# A nanobody on the loop, strands and helix of ribonuclease PH

A histidine set in a loop gave this site on Cryobacterium ribonuclease PH its character. In the starting complex it lay among hydrogen bonds from a nanobody (VHH), which also reached across neighboring strands to a helix. Every structure and effect described here was computed, with designs judged at their predicted interface, and none was measured.

Target sequence, possibly one domain of the protein: MNKRAVLKKIRDAAKARGLDYREVELTNHTGIVVGETRSTIGRHSEVAEGTARAFYKQFEKELGKGWWR

Starting nanobody: EVQLVESGGGLVQPGGSLRLSCTTSTSIFRLYGMGWYRQAPGKQRELVASISGIGDTNYADSMKGRFTISRDNARNTVFLEMNNLTTEDTAVYYCNAEVFDRSGRPYEYWGQGTQVTVSS

Predicted starting complex, target first:
Amino acid sequence: MNKRAVLKKIRDAAKARGLDYREVELTNHTGIVVGETRSTIGRHSEVAEGTARAFYKQFEKELGKGWWR
Amino acid sequence: EVQLVESGGGLVQPGGSLRLSCTTSTSIFRLYGMGWYRQAPGKQRELVASISGIGDTNYADSMKGRFTISRDNARNTVFLEMNNLTTEDTAVYYCNAEVFDRSGRPYEYWGQGTQVTVSS
């Protein structure tokens, strides 16, 4: 999957709920903030489907259980 | 203050294996992007492998297939399993952590290093 698309999906969901969304560039990783939740993902442009699902799950507290479906 | 403590280095024969560990005491370890770097005498420090908070990994090309990075979030520990070692793998290996606060400010932490020596 395309990392940019994964992040856009998270950002759009956060905006729909009035939550803060930020991206933070690190040396080997990309950091993401949604509301009170933070996570990191690798910097490469392609993301395995399982990795994307795991990343979406990091934000369930903020965006709802199963929100990406 | 975040401290990273490496262990598992030592002397090993060519073709041998070692497992390095790096432990932190932070309550937010799962947020950290972790990595292993190495620096051989007279060379620049280079990335060996990295692993994100969710477990996705990246390896320098020369280490593919021989080295495996992993993490145990319950024990606040990142590992580097090194197999089929050669004398060219002799270096000080450093644990690295990347994190950021809620305002988006990045922080980076380094361990003191652990020596790996591959010699017959």

Residues were numbered sequentially along each chain, without an antibody numbering scheme. The histidine was target H29. Its loop met the nanobody's framework and two of its binding loops, CDR2 and CDR3. The target strand from T37 to I41 met all three CDRs, and the helix carrying target F55 faced CDR2.

Each mutant was made from the best design so far, called the template, and compared with it. All changes were in the nanobody, and the starting design was the first template.

## The CDR3 turn and the CDR2 face

G104→P, in CDR3, was computed to be strongly unfavorable. The glycine had only grazed target R22 and V24, and with proline no reliable pose emerged. Glycine can adopt backbone angles that proline's ring forbids, so this residue may have mattered for the shape of the loop more than for its own contacts.

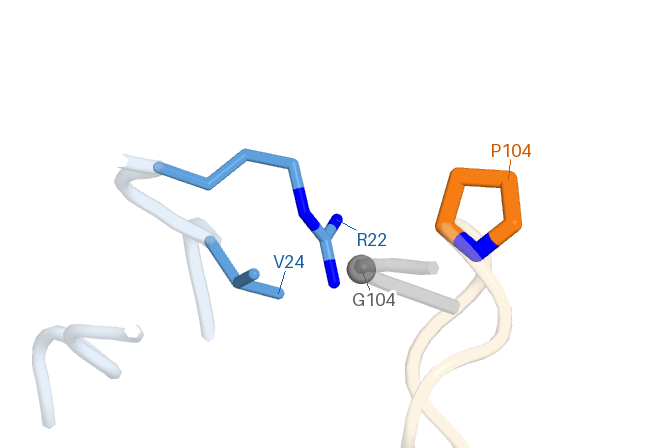
G104→P near target R22 and V24, with the old side chain in gray, the new one in orange and target residues in blue. In every panel, a dashed line is a polar contact in that particular model; the text follows the consensus of the predictions, so the two can differ.

S50→V, in CDR2, was computed to be about neutral. Serine had rested against target N28, and valine touched H29 as well. The position apparently tolerated either small side chain, but the added nonpolar contact with a polar loop brought no clear gain, and serine stayed.

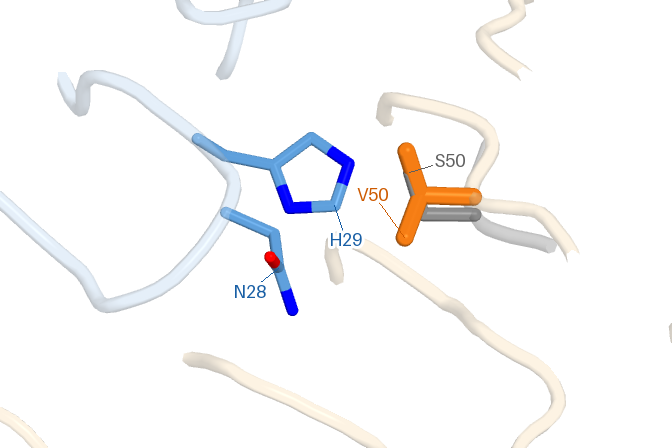
S50→V beside target N28 and H29.

A mutant pairing S52→I with I54→K, both in CDR2, underperformed in silico. Isoleucine at 52 lay against target H29, T40 and I41 but lacked the backbone hydrogen bond that serine had made to H29. Lysine at 54 found no lasting partner, whereas isoleucine had packed against target I41, F55 and Q58. Nanobody L31 and I51 also lost their backbone bonds to the target. A charge on a largely nonpolar patch and crowding near the histidine were both plausible causes, and the pair could not separate them.

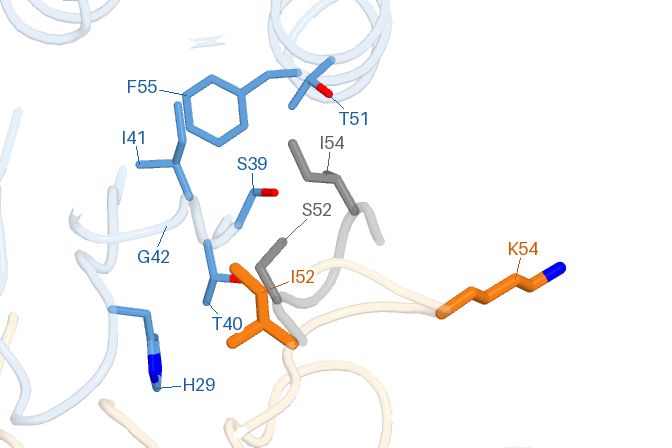
S52→I and I54→K among target H29, T40, I41 and F55.

## Between the histidine loop and the central strand

The CDR1 change G33→P underperformed the template in silico. Proline pressed on target H29 and T40, which glycine had hardly reached. Nanobody E108 gained a hydrogen bond to target T27, but L31 lost its hold on target R38 and T40, and I51 its backbone bond to H29. The ring seemed to fill space that its neighbors needed for a close approach.

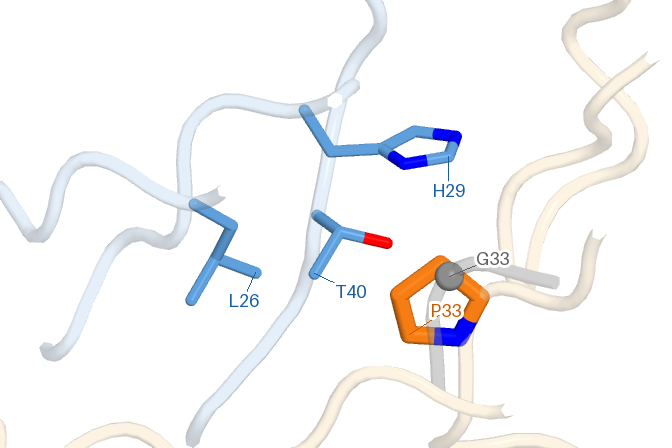
G33→P near target L26, H29 and T40.

V99→I, in CDR3, made no appreciable difference in silico. Valine had skimmed target L26, and isoleucine skimmed both L26 and R38, while nanobody E98 lost a hydrogen bond to target T27. The extra carbon probably lay too far from the target to matter, and the template kept its valine.

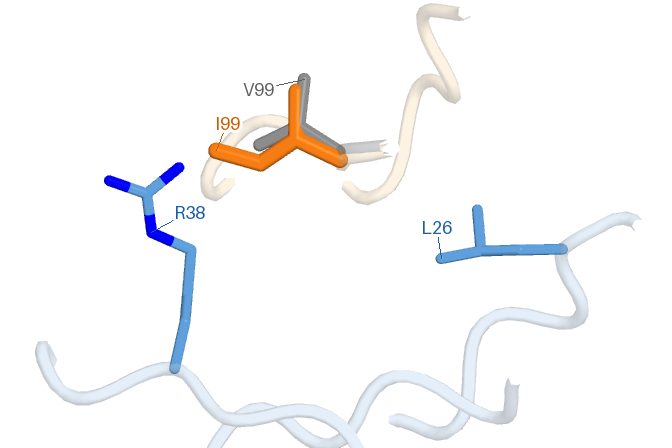
V99→I with target L26 and R38.

G33→Y, back in CDR1, was computed to be highly unfavorable. In place of glycine's faint contact with target H29 and T40, the mutant offered no trustworthy pose to examine. Together with the proline result, this suggested that the gap beside those residues had little room for a side chain.

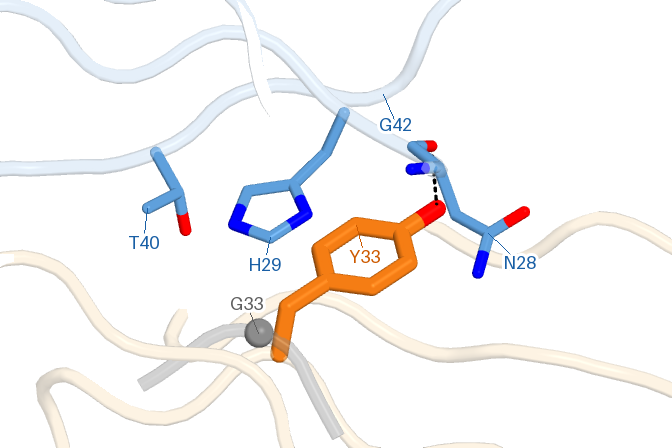
G33→Y near target N28, H29, T40 and G42.

In CDR2, D56→F was computed to be unfavorable. Aspartate had packed against target I41 and T51 and hydrogen-bonded to the backbone of G42. Phenylalanine spread further, onto target V47 and F55, but could not make that bond. Its neighbor, nanobody I54, slipped off target I41, and L31 and E98 lost bonds to target T40 and T27. The wider nonpolar contact apparently did not repay the loss of these polar attachments.

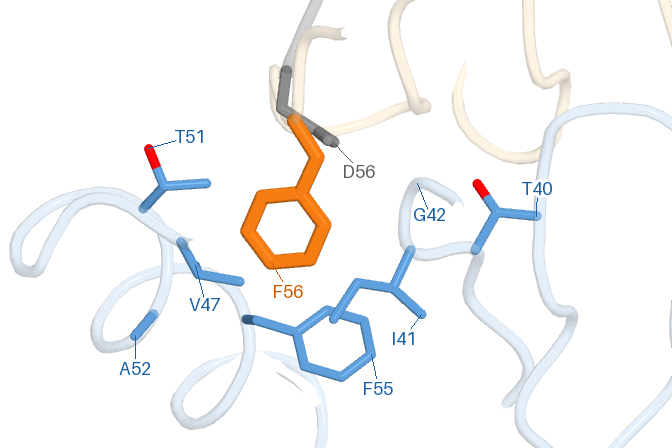
D56→F among target I41, G42, V47, T51 and F55.

With E98→L, in CDR3, the mutant underperformed in silico. Glutamate had lain along target L26, T27 and N28, hydrogen-bonding to the backbone from T27 to H29 and to the side chains of T27 and H29. A carboxylate suits a loop that presents several donors close together, and leucine can accept no such bonds. The nanobody settled in a different pose, with leucine against target R22, V24 and R38, which suggested that glutamate had helped fix its orientation.

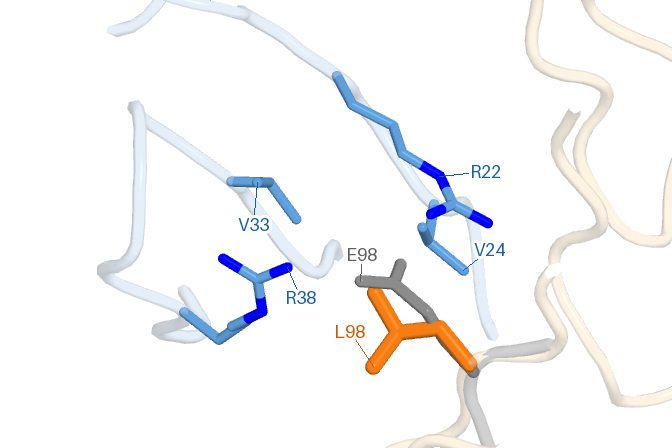
E98→L with target R22, V24, V33 and R38, the old nanobody laid onto the new pose.

D56→Y in CDR2 and F100→L in CDR3 together underperformed by a wide margin in silico. No dependable pose was found. The mutant had given up both the aspartate that bonded to target G42 and a phenyl ring seated among target V24, G31, I32, V33, R38 and T40. Either loss could have contributed, and their shares remained unknown.

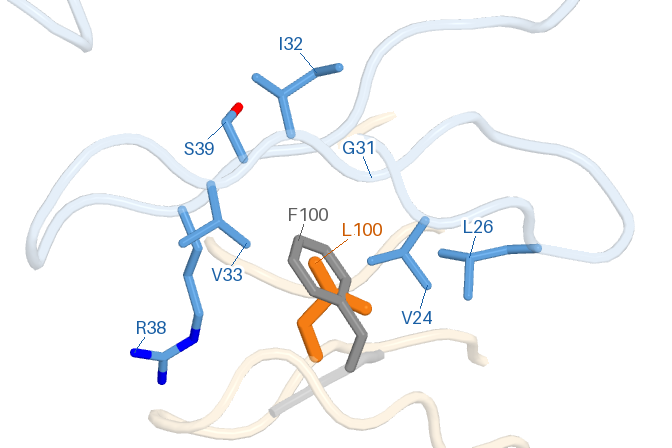
F100→L against target V24, G31, I32, V33 and R38.

## The central strand and the helix beside it

L31→F, in CDR1, was computed to be favorable, and this mutant became the template. Like leucine, phenylalanine packed against target R38 and made a backbone hydrogen bond to T40. Elsewhere, nanobody E108 gained a bond to target T27. The contacts at position 31 did not explain the gain, though a flat aromatic ring is often a good partner for arginine's long chain and planar, charged tip.

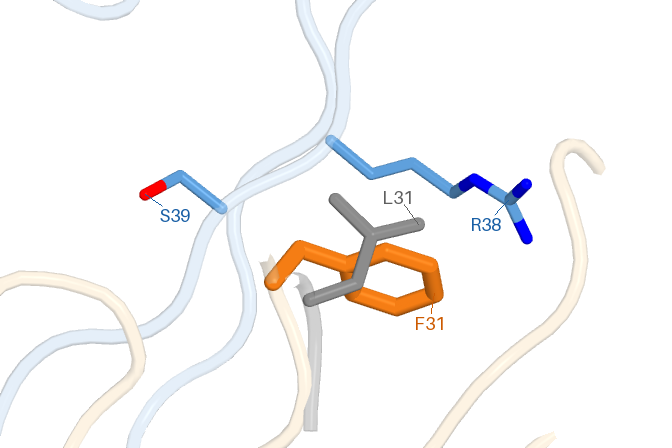
L31→F beside target R38 and S39.

The CDR2 change I54→T underperformed severely in silico. In the new template, isoleucine bridged strand and helix by touching target I41, T51, F55 and Q58. Threonine touched target A54, F55 and Q58 but no longer I41 or T51, and nanobody F100 came away from target T40. The smaller, more polar residue was probably a poor fill for this largely hydrophobic patch, a reading that also fitted the earlier lysine.

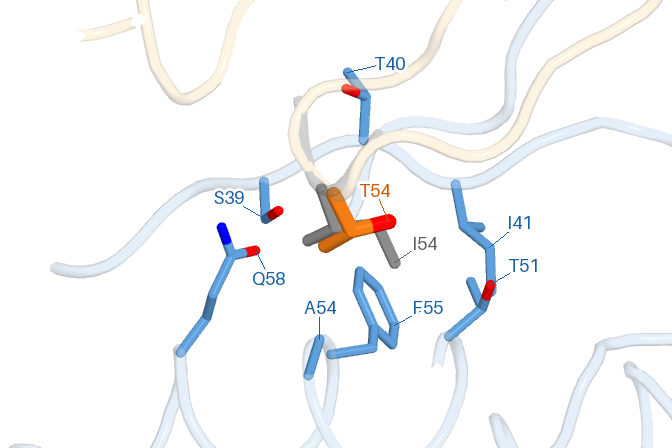
I54→T among target I41, T51, A54, F55 and Q58.

M34→E, in CDR1, was computed to be unfavorable. Neither residue did more than brush target H29, yet nanobody F31 lost its backbone bond to target T40. This methionine usually points into a nanobody's core, so a charge there may have unsettled CDR1 from beneath.

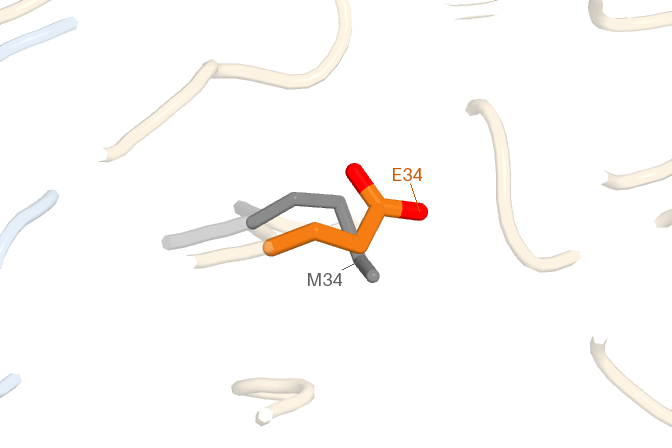
M34→E, with no target residue close enough to be drawn.

Combining G53→I with N58→Y, both in CDR2, was computed to be very unfavorable. Isoleucine kept glycine's backbone bond to target T40 and added contact with S39, while tyrosine, like asparagine, stayed at the fringe of target H44. However, nanobody F31 lost its contacts with target R38 and T40, and S52 its packing on T40. A bulky, branched residue may have pushed its neighbors off the strand, although a role for the tyrosine could not be excluded.

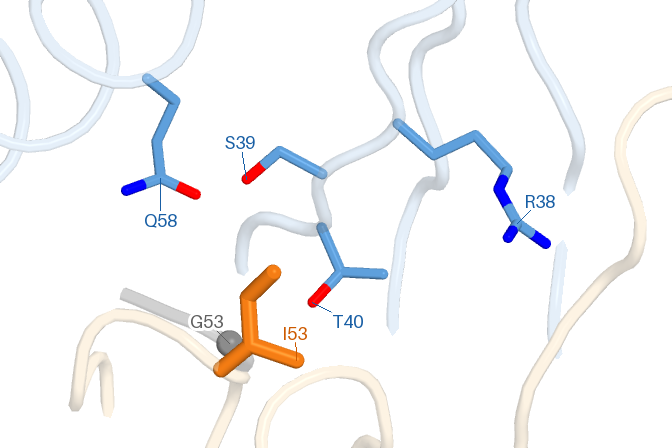
G53→I near target R38, S39, T40 and Q58.

## The strand from E36 to T40

At the tip of CDR3, R102→W underperformed in silico. Arginine had packed against target E36 and R38, forming a salt bridge with the first while lying near the like charge of the second. Tryptophan touched both, reached target V33 and made a backbone bond to R22. Meanwhile, nanobody F100 lost contact with target I32 and T40, and S52 with T40. The large indole may have won its own contacts at the expense of the nearby phenylalanine's fit.

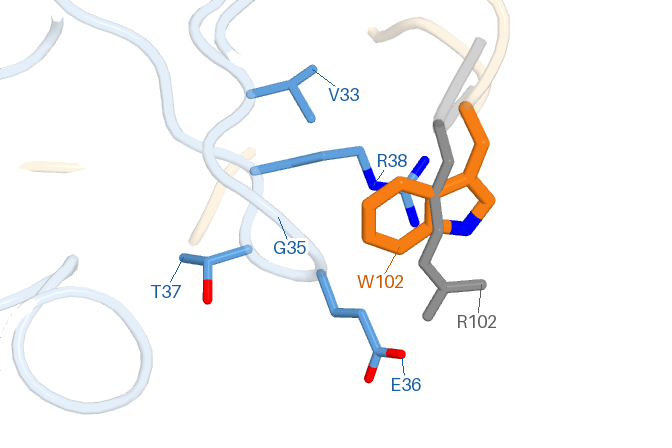
R102→W beside target V33, E36 and R38.

G53→A in CDR2, together with S103→R in CDR3, outperformed the template in silico, and both changes were carried forward. Alanine preserved the backbone bond to target T40 and also packed against that residue. Arginine at 103, like serine, made only marginal contact with target R22. A methyl group filling a small gap was a plausible explanation, but neither change was tested alone.

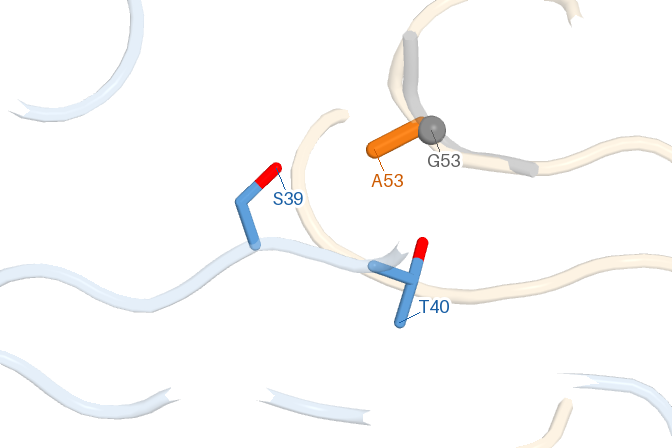
G53→A next to target S39 and T40.

R102→L, in CDR3, was computed to be favorable and gave a new template. Leucine kept the backbone bond to target R22 and the packing against E36 and R38. The salt bridge with E36 disappeared, as did the positive charge close to R38. Tryptophan had also removed that charge, so relief from repulsion could not be the whole account. Leucine probably offered that relief at a size that left the surrounding contacts intact.

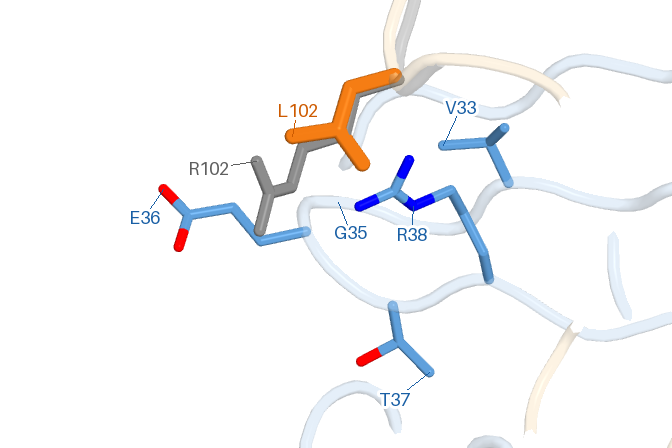
R102→L beside target V33, E36 and R38.

F31→L, which restored the original CDR1 residue, underperformed in silico. Leucine still lay against target R38, but the backbone bond to T40 was gone. Leucine had made that bond in the starting design, so the ring was not strictly required for it. Even so, phenylalanine had now been preferred in two backgrounds, and it stayed.

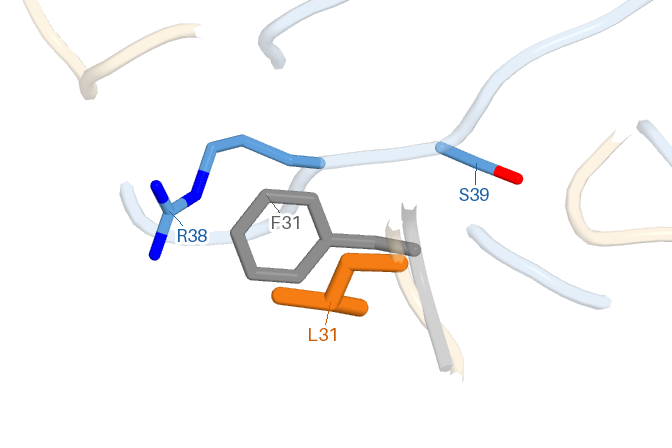
F31→L beside target R38 and S39.

Enlarging the CDR3 ring by F100→W was computed to be strongly unfavorable. Tryptophan kept the backbone bond to target R38 and most of phenylalanine's neighbors, but exchanged target I32 for S39. Further away, nanobody F31 lost its bond to target T40, and D56 its contact with target T51. The pocket seemed sized for a single ring, with the larger indole shifting the nanobody on the surface.

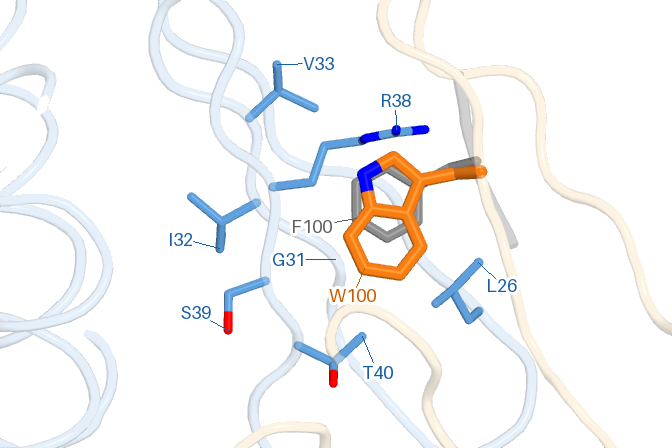
F100→W among target L26, G31, I32, V33, R38, S39 and T40.

## The assembled interface

The best design carried L31→F, G53→A, R102→L and S103→R. It far outperformed the starting nanobody in silico, and its interface was predicted with confidence.

Final nanobody: EVQLVESGGGLVQPGGSLRLSCTTSTSIFRFYGMGWYRQAPGKQRELVASISAIGDTNYADSMKGRFTISRDNARNTVFLEMNNLTTEDTAVYYCNAEVFDLRGRPYEYWGQGTQVTVSS

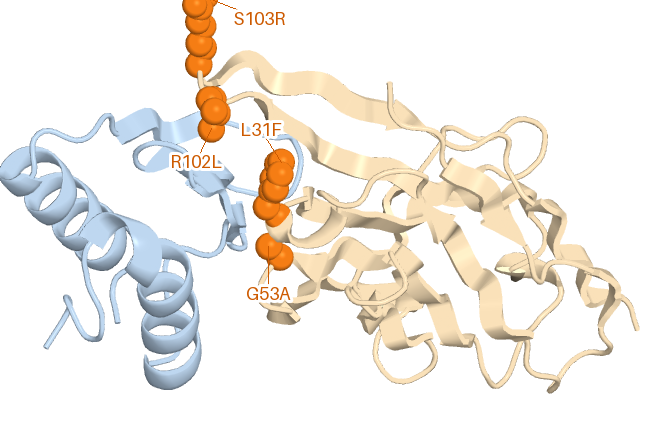
The whole final complex, with the target in pale blue, the nanobody in pale orange and the side chains that differ from the start as orange spheres.

For this target, the predictions favored a polar grip on the histidine loop, flanked by closely fitted nonpolar contacts. Nanobody E98 supplied the carboxylate for target T27 to H29, and D56 the hydrogen bond to target G42. Phenylalanine at 100 suited the pocket around target V24, I32 and V33, and isoleucine at 54 the patch between target I41 and F55. Beside target R38, the preferred partners were an aromatic ring at 31 and a medium-sized, uncharged side chain at 102.

Near target H29 and T40, the predictions favored small residues: glycine at 33 and, on the evidence of paired changes, serine at 52 and alanine at 53. They argued against tryptophan at 100 or 102, proline at 104, a negative charge at 34, a polar residue at 54, and nonpolar replacements for the acids at 56 and 98. Added bulk was best avoided wherever it disturbed the backbone hydrogen bonds to target H29 and T40.